Substitutions in a minibinder against a MaoC-like domain-containing protein

The surface covered by the binder was a stretch of strands and connecting loop on a MaoC-like domain-containing protein from Pseudomonadota, together with residues near both ends of the target chain. The binder was a 91-residue minibinder that approached it with its own strands and an N-terminal loop. All structures and binding effects described here were computed, and none was measured.

Target sequence: MKSHKPEGIQFLEDRLGQEVVVSKWLVISQEETDAFAKLTDDEDPMHNDPEWAAKTPWGGTIVQAAHVLSLGVATIVNSDIPLDIETDGNSYILNYGYDRVRVISPLRVGHQFRYRVKVVNIHPKSRREFVIKWEVTVEVEGQDKPFMVYESLTYWATDQGLPSI

Starting binder sequence: MRILDDFEATIAEETVIDRDGRRRRVEAVLGIFYMSDGKYYIFVEADVDGRYSGEIDFKEVAASEEELAEALRRLAAALPRLFQRFISKLQ

Each design was built on, and compared with, the best so far, called the current lead. The first carried E45→D in the binder's third strand. The glutamate had hydrogen-bonded to target S126 and the R127 backbone and formed a salt bridge with R127, but lay near the like charge of target E129. Predicted affinity rose sharply, and this design became the current lead. Aspartate kept the R127 contacts without approaching E129, while binder Y52 gained hydrogen bonds to target S126 and E129, and binder E8 a salt bridge to target R128. The shorter acid probably eased repulsion and left room for the tyrosine.

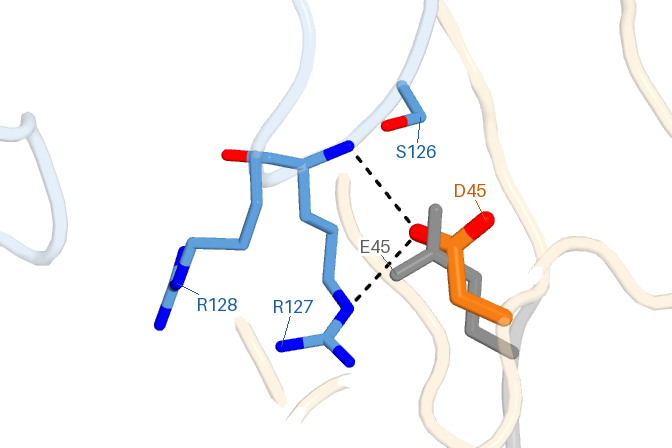
E45→D beside target S126, R127 and R128, with the old side chain in gray, the new one in orange and target residues in blue. Each close-up shows one of several predicted models, with close polar atoms joined by dashes; the text follows the consensus of the predictions, so the two can differ.

R25→H replaced a second-strand arginine that had no lasting contact with the target. Predicted affinity was essentially unchanged, and the substitution was not kept. Histidine made no lasting contact either, which probably explains the indifference.

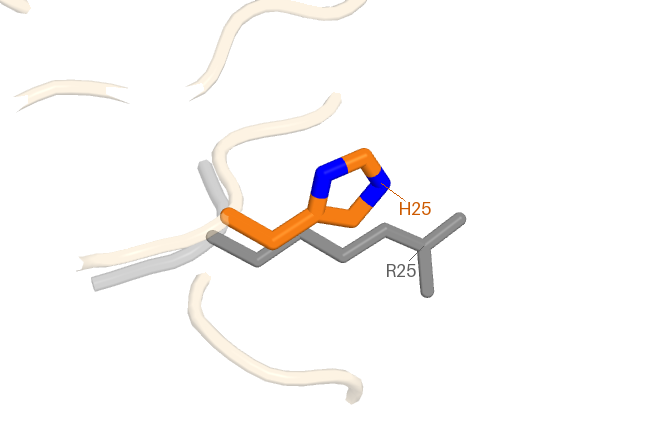
R25→H, with no target residue near enough to be drawn.

D6→K reversed a charge in the binder's N-terminal loop, where aspartate had rested against and hydrogen-bonded to target S3 and H4. The design was predicted to bind far worse. Lysine only grazed target K5, while binder I3 lost its hold on K5 and binder E8 came away from target H4. The lost hydrogen bonds and a positive charge beside K5 may together have loosened the loop.

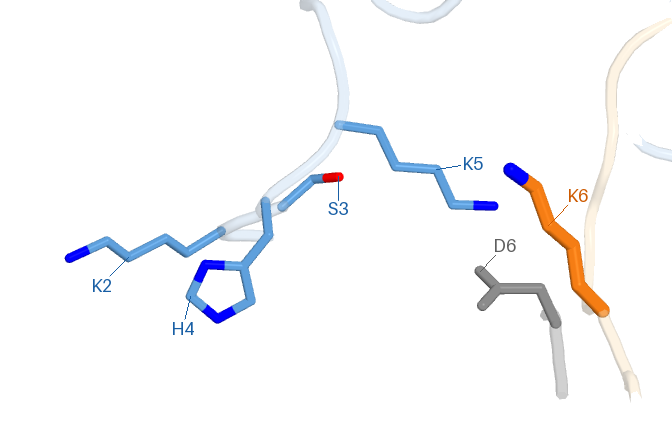
D6→K beside target K2, S3, H4 and K5.

The next design combined I3→M, D45→A, R51→M and Y52→G. Binder I3 had touched target K5, E13 and F130, D45 had paired with target R127, and R51 had leaned on target G161. Besides its hydrogen bonds to target S126 and E129, Y52 had lain against target R128 and Q160 and made backbone hydrogen bonds with target D159 and G161. Predicted affinity fell steeply, and the binder could not be placed reliably. Removing both the acid and the ring was a plausible cause, although no substitution was isolated.

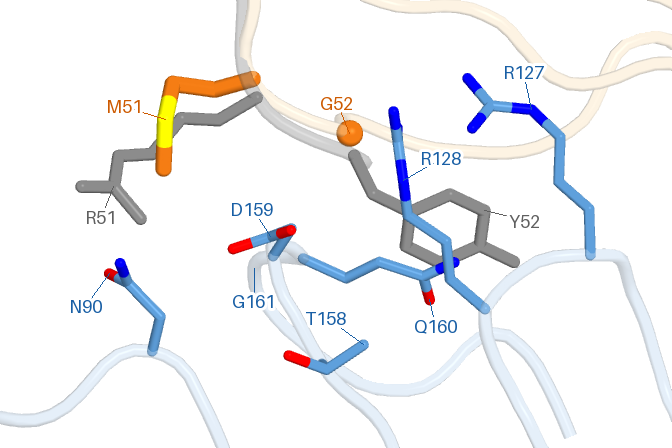
Y52→G and R51→M near target N90, R127, R128 and T158 to G161.

M1→V, L30→W, A46→Q and Y52→R followed. Binder M1 had made backbone hydrogen bonds to target N121 and I122 and touched H123, L30 and A46 had only brushed target R127, and Y52 had linked target S126 and E129. The set was predicted to weaken binding greatly. No dependable arrangement emerged, but an arginine beside target R128, or added bulk near R127, could have contributed.

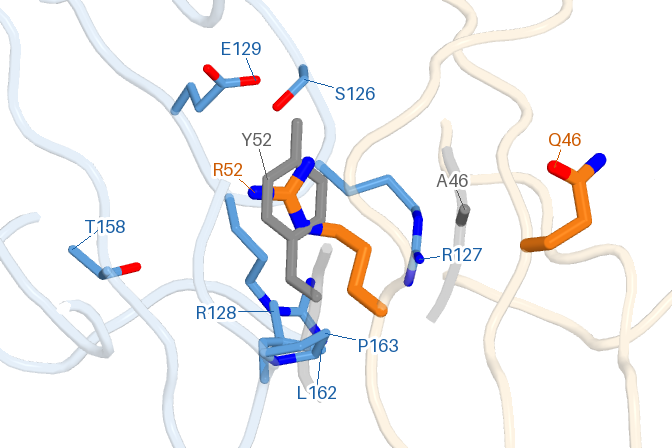
Y52→R and A46→Q near target S126 to E129, T158, L162 and P163.

R73→E reversed a charge on the binder's helix, at a position with no persistent target contact. The design was predicted to bind about as well as the current lead, which was retained. Glutamate also found no partner, suggesting that charge mattered little here.

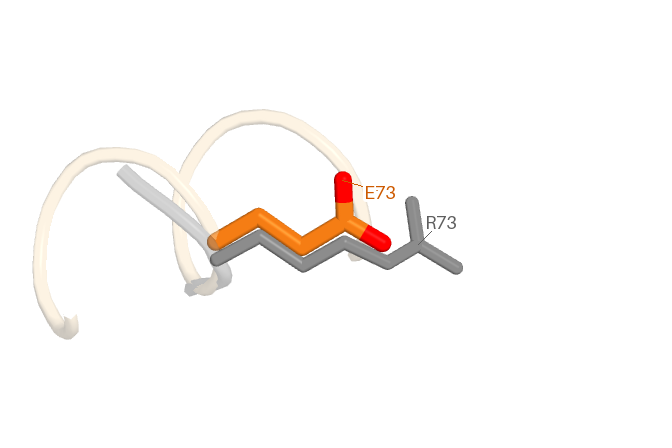
R73→E, with no target residue within drawing range.

Another design joined D6→N, D47→Y, Y52→I and K59→Q. Binder D6 had bonded to target S3 and H4, D47 had formed a salt bridge with target R127, Y52 had bonded to target S126 and E129, and K59 had reached the backbone of target K125. Predicted affinity fell far below that of the current lead. The complex was too uncertain to show new contacts, though the loss of acidic and hydroxyl groups may have left this polar surface poorly matched.

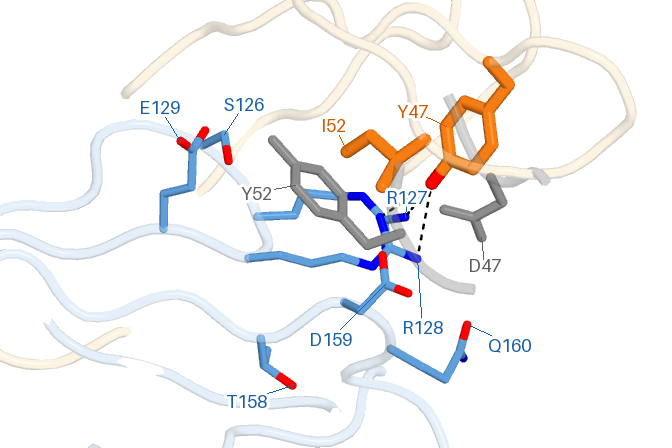
Y52→I and D47→Y near target S126 to E129 and T158 to Q160.

E8→H, F43→N, Y52→E and S53→N were made together. Binder E8 had paired with target R127 and R128, F43 had covered target P124 to S126, and Y52 had lain against target S126, R128 and E129, whereas S53 had no regular partner. This design was predicted to bind much worse, with no well-defined position on the target. Lost aromatic packing, lost salt bridges and an acid near target E129 were all possible reasons.

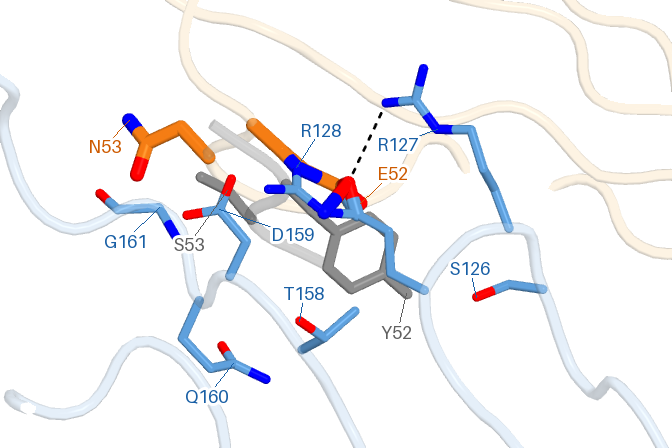
Y52→E and S53→N near target S126 to R128 and T158 to G161.

Y52→E was also tried with V29→I, F33→R and S53→D. Binder V29 had touched target R127, and F33 had nestled against target P124, R127 and F130, with Y52 and S53 placed as before. The combination was predicted to weaken binding severely, and its geometry was unresolved. An arginine would probably suit neither the nonpolar P124 and F130 nor the positive R127, but its share of the effect could not be separated.

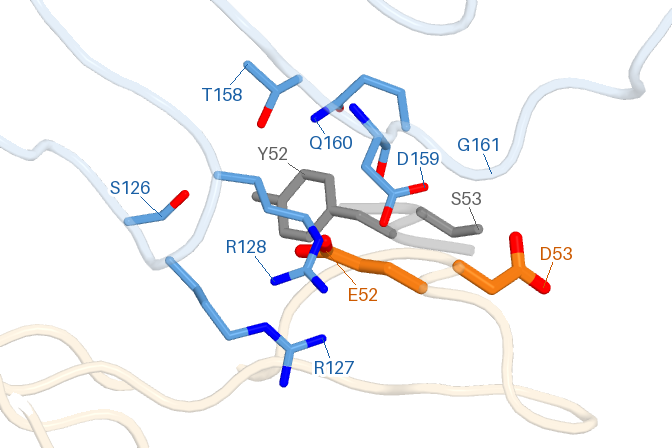
Y52→E and S53→D near target S126 to R128 and T158 to G161.

Y52→D alone replaced the tyrosine that had hydrogen-bonded to target S126 and E129 and covered R128 and Q160. Predicted affinity fell sharply. Aspartate retained only the backbone bonds to target D159 and G161, and binder D6 lost contacts with target H4. Gains elsewhere, including a salt bridge from binder D47 to target R128, did not compensate. The ring and its hydroxyl therefore seemed important, consistent with every earlier replacement of Y52.

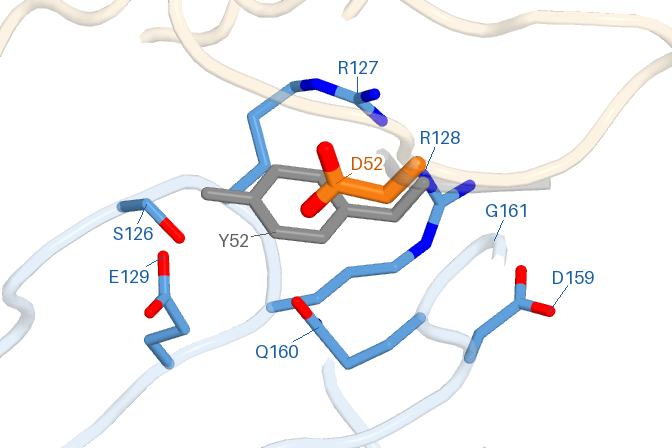
Y52→D near target S126 to E129 and D159 to Q160, along with G161.

M1→E, D6→S, V29→I and D47→E came next. Binder M1 had lain along target N121 to H123, D6 had held target S3 and H4, and V29 and D47 had both met target R127. The design was predicted to bind far worse and gave no trustworthy complex. Keeping Y52 was apparently insufficient when the binder's N-terminal loop and the side chains around target R127 changed together.

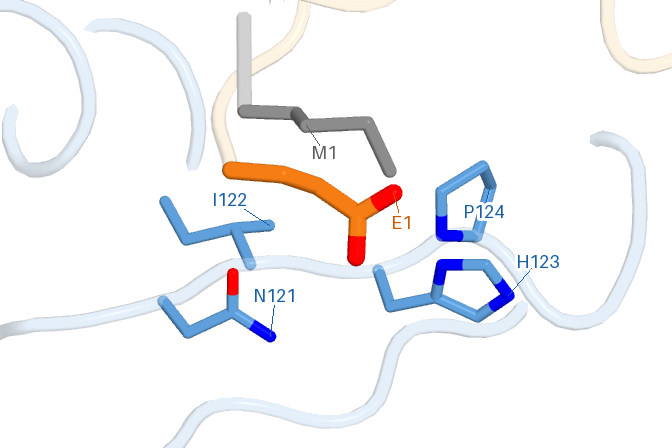
M1→E beside target N121, I122, H123 and P124.

L30→I altered a second-strand leucine that only skimmed target R127. Predicted affinity fell. Isoleucine touched R127 just as lightly, but binder D6 lost contacts with target H4, and binder Y41 with target P124. Branching nearer the backbone may have adjusted the sheet, though the local contacts did not explain the result.

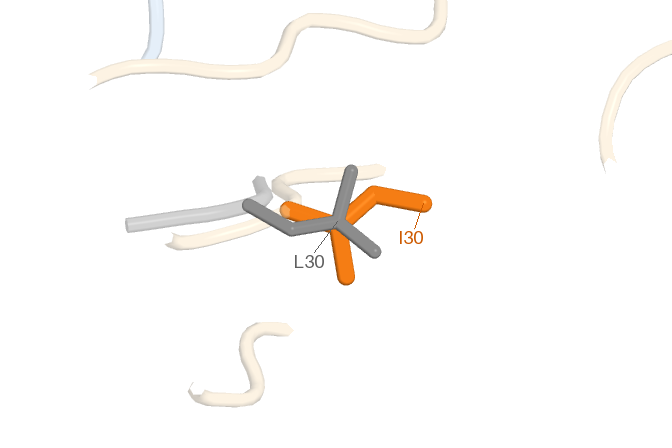
L30→I, with no target residue close enough to appear.

D6→S, F33→Y, D47→E and Y52→D were then combined. Binder D6 had engaged target S3 and H4, F33 had met target P124, R127 and F130, D47 had paired with target R127, and Y52 had bonded to target S126 and E129. These substitutions were predicted to weaken binding greatly, leaving the binder's placement uncertain. Since Y52→D had been damaging alone, little could be inferred about the others.

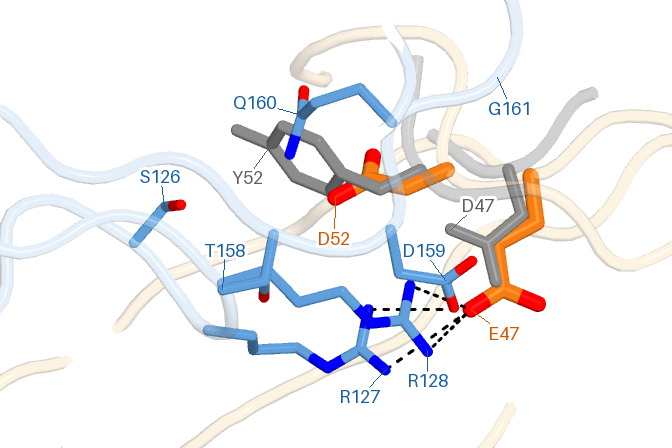
Y52→D and D47→E near target S126 to R128 and T158 to G161.

A further design carried I3→H, S36→A, E55→N and K89→R. Binder I3 had contacted target K5, E13 and F130, and E55 had sat near the like charge of target E129, while S36 and K89 had no stable contacts. It was predicted to bind better and became the current lead. A36 settled against target E13 with a backbone hydrogen bond, and binder D6 formed a salt bridge with target K5. H3, N55 and R89 made no lasting contacts, and binder M1 and R2 lost some of theirs. The new contacts and reduced repulsion near target E129 may have outweighed those losses, but no single substitution could be credited.

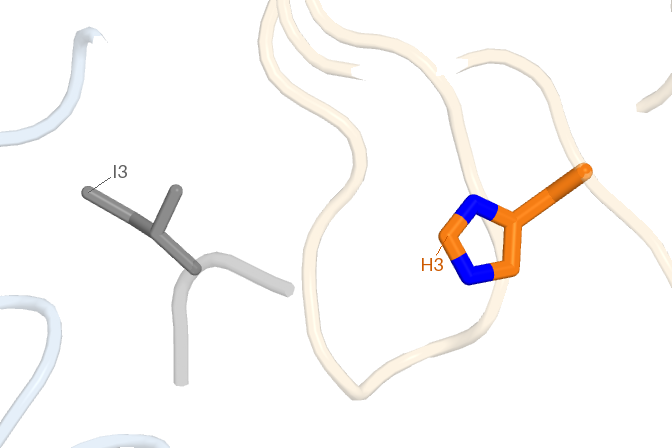
I3→H, with the old binder laid onto the new pose and no target residue near enough to be drawn.

D5→S, D6→S, A36→S and Y52→D were applied to that lead. Binder D5 had touched target M1, D6 had paired with target K5, A36 had met target E13, and Y52 had still bonded to target S126 and E129. Predicted affinity fell steeply, and the binder shifted. Binder S5 and S36 had no steady partners, S6 bonded to target H4, and D52 touched target R128 and D159 to G161 but not S126 or E129. Binder F33 and Y34 also lost contact with target K5. Removing the tyrosine probably contributed, perhaps compounded by the release of K5 and E13.

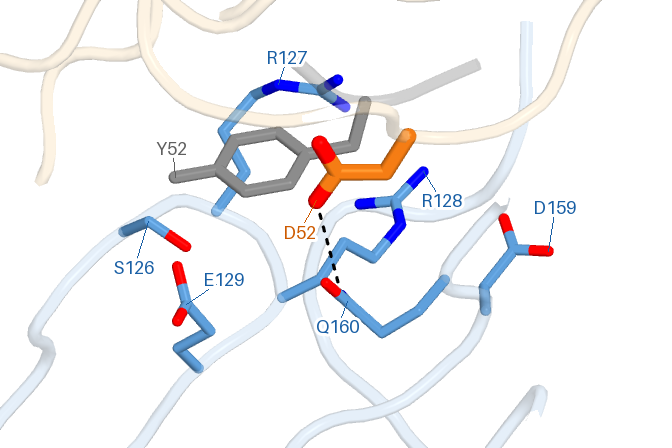
Y52→D near target S126 to E129, D159 and Q160.

T15→D, Y41→W, S53→A and I56→M were introduced together. Of the original residues, only Y41 had consistently touched the target, at P124. Predicted affinity rose, and the design became the current lead. Tryptophan covered target H123 as well as P124, while the other new residues made no regular contact. Binder K59 gained a hydrogen bond to target H123 and lay against target K125 without their charges crowding. The broader ring was a plausible source of the gain, although it was not tested alone.

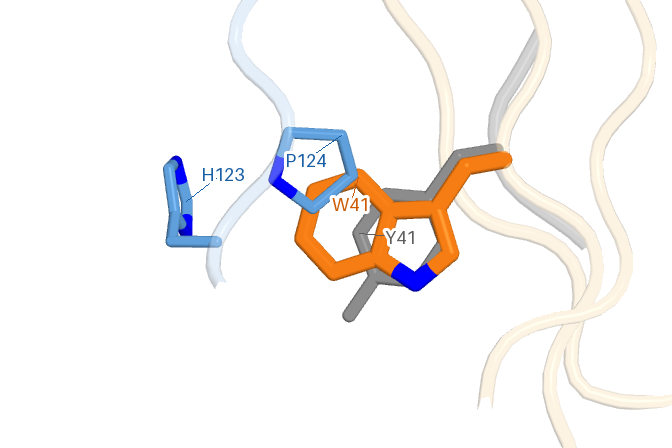
Y41→W beside target H123 and P124.

This design was the best overall, with a confidently modelled interface, and was predicted to bind far better than the starting binder. It carried I3→H, T15→D, S36→A, Y41→W, E45→D, S53→A, E55→N, I56→M and K89→R.

Final binder sequence: MRHLDDFEATIAEEDVIDRDGRRRRVEAVLGIFYMADGKYWIFVDADVDGRYAGNMDFKEVAASEEELAEALRRLAAALPRLFQRFISRLQ

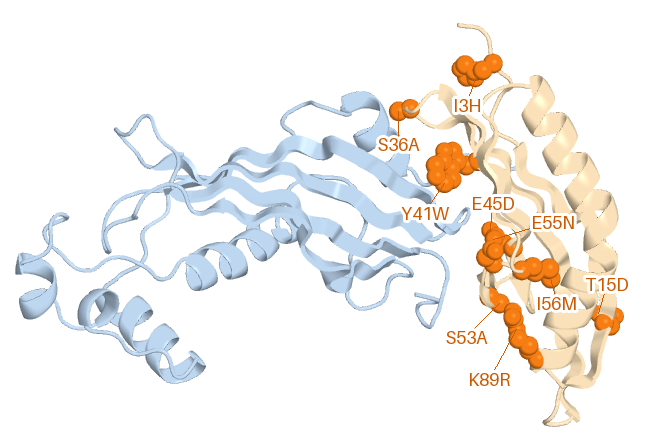
The whole final complex, with the target in pale blue, the binder in pale orange and side chains that differ from the start as orange spheres.

The predictions favored a binder that surrounded target R127 with acids at positions 8, 45 and 47 and nonpolar side chains at 29, 33 and 43. Single substitutions most clearly supported a short aspartate at 45, a tyrosine at 52 to reach target S126, R128 and E129, and aspartate rather than lysine at 6, near target K5. Tryptophan at 41 over target H123 and P124, alanine at 36 against target E13 and a neutral residue at 55 were favored only as parts of combined changes. The predictions argued against replacing Y52, putting a positive charge at 6 or isoleucine at 30, and probably against placing acids close to target E129.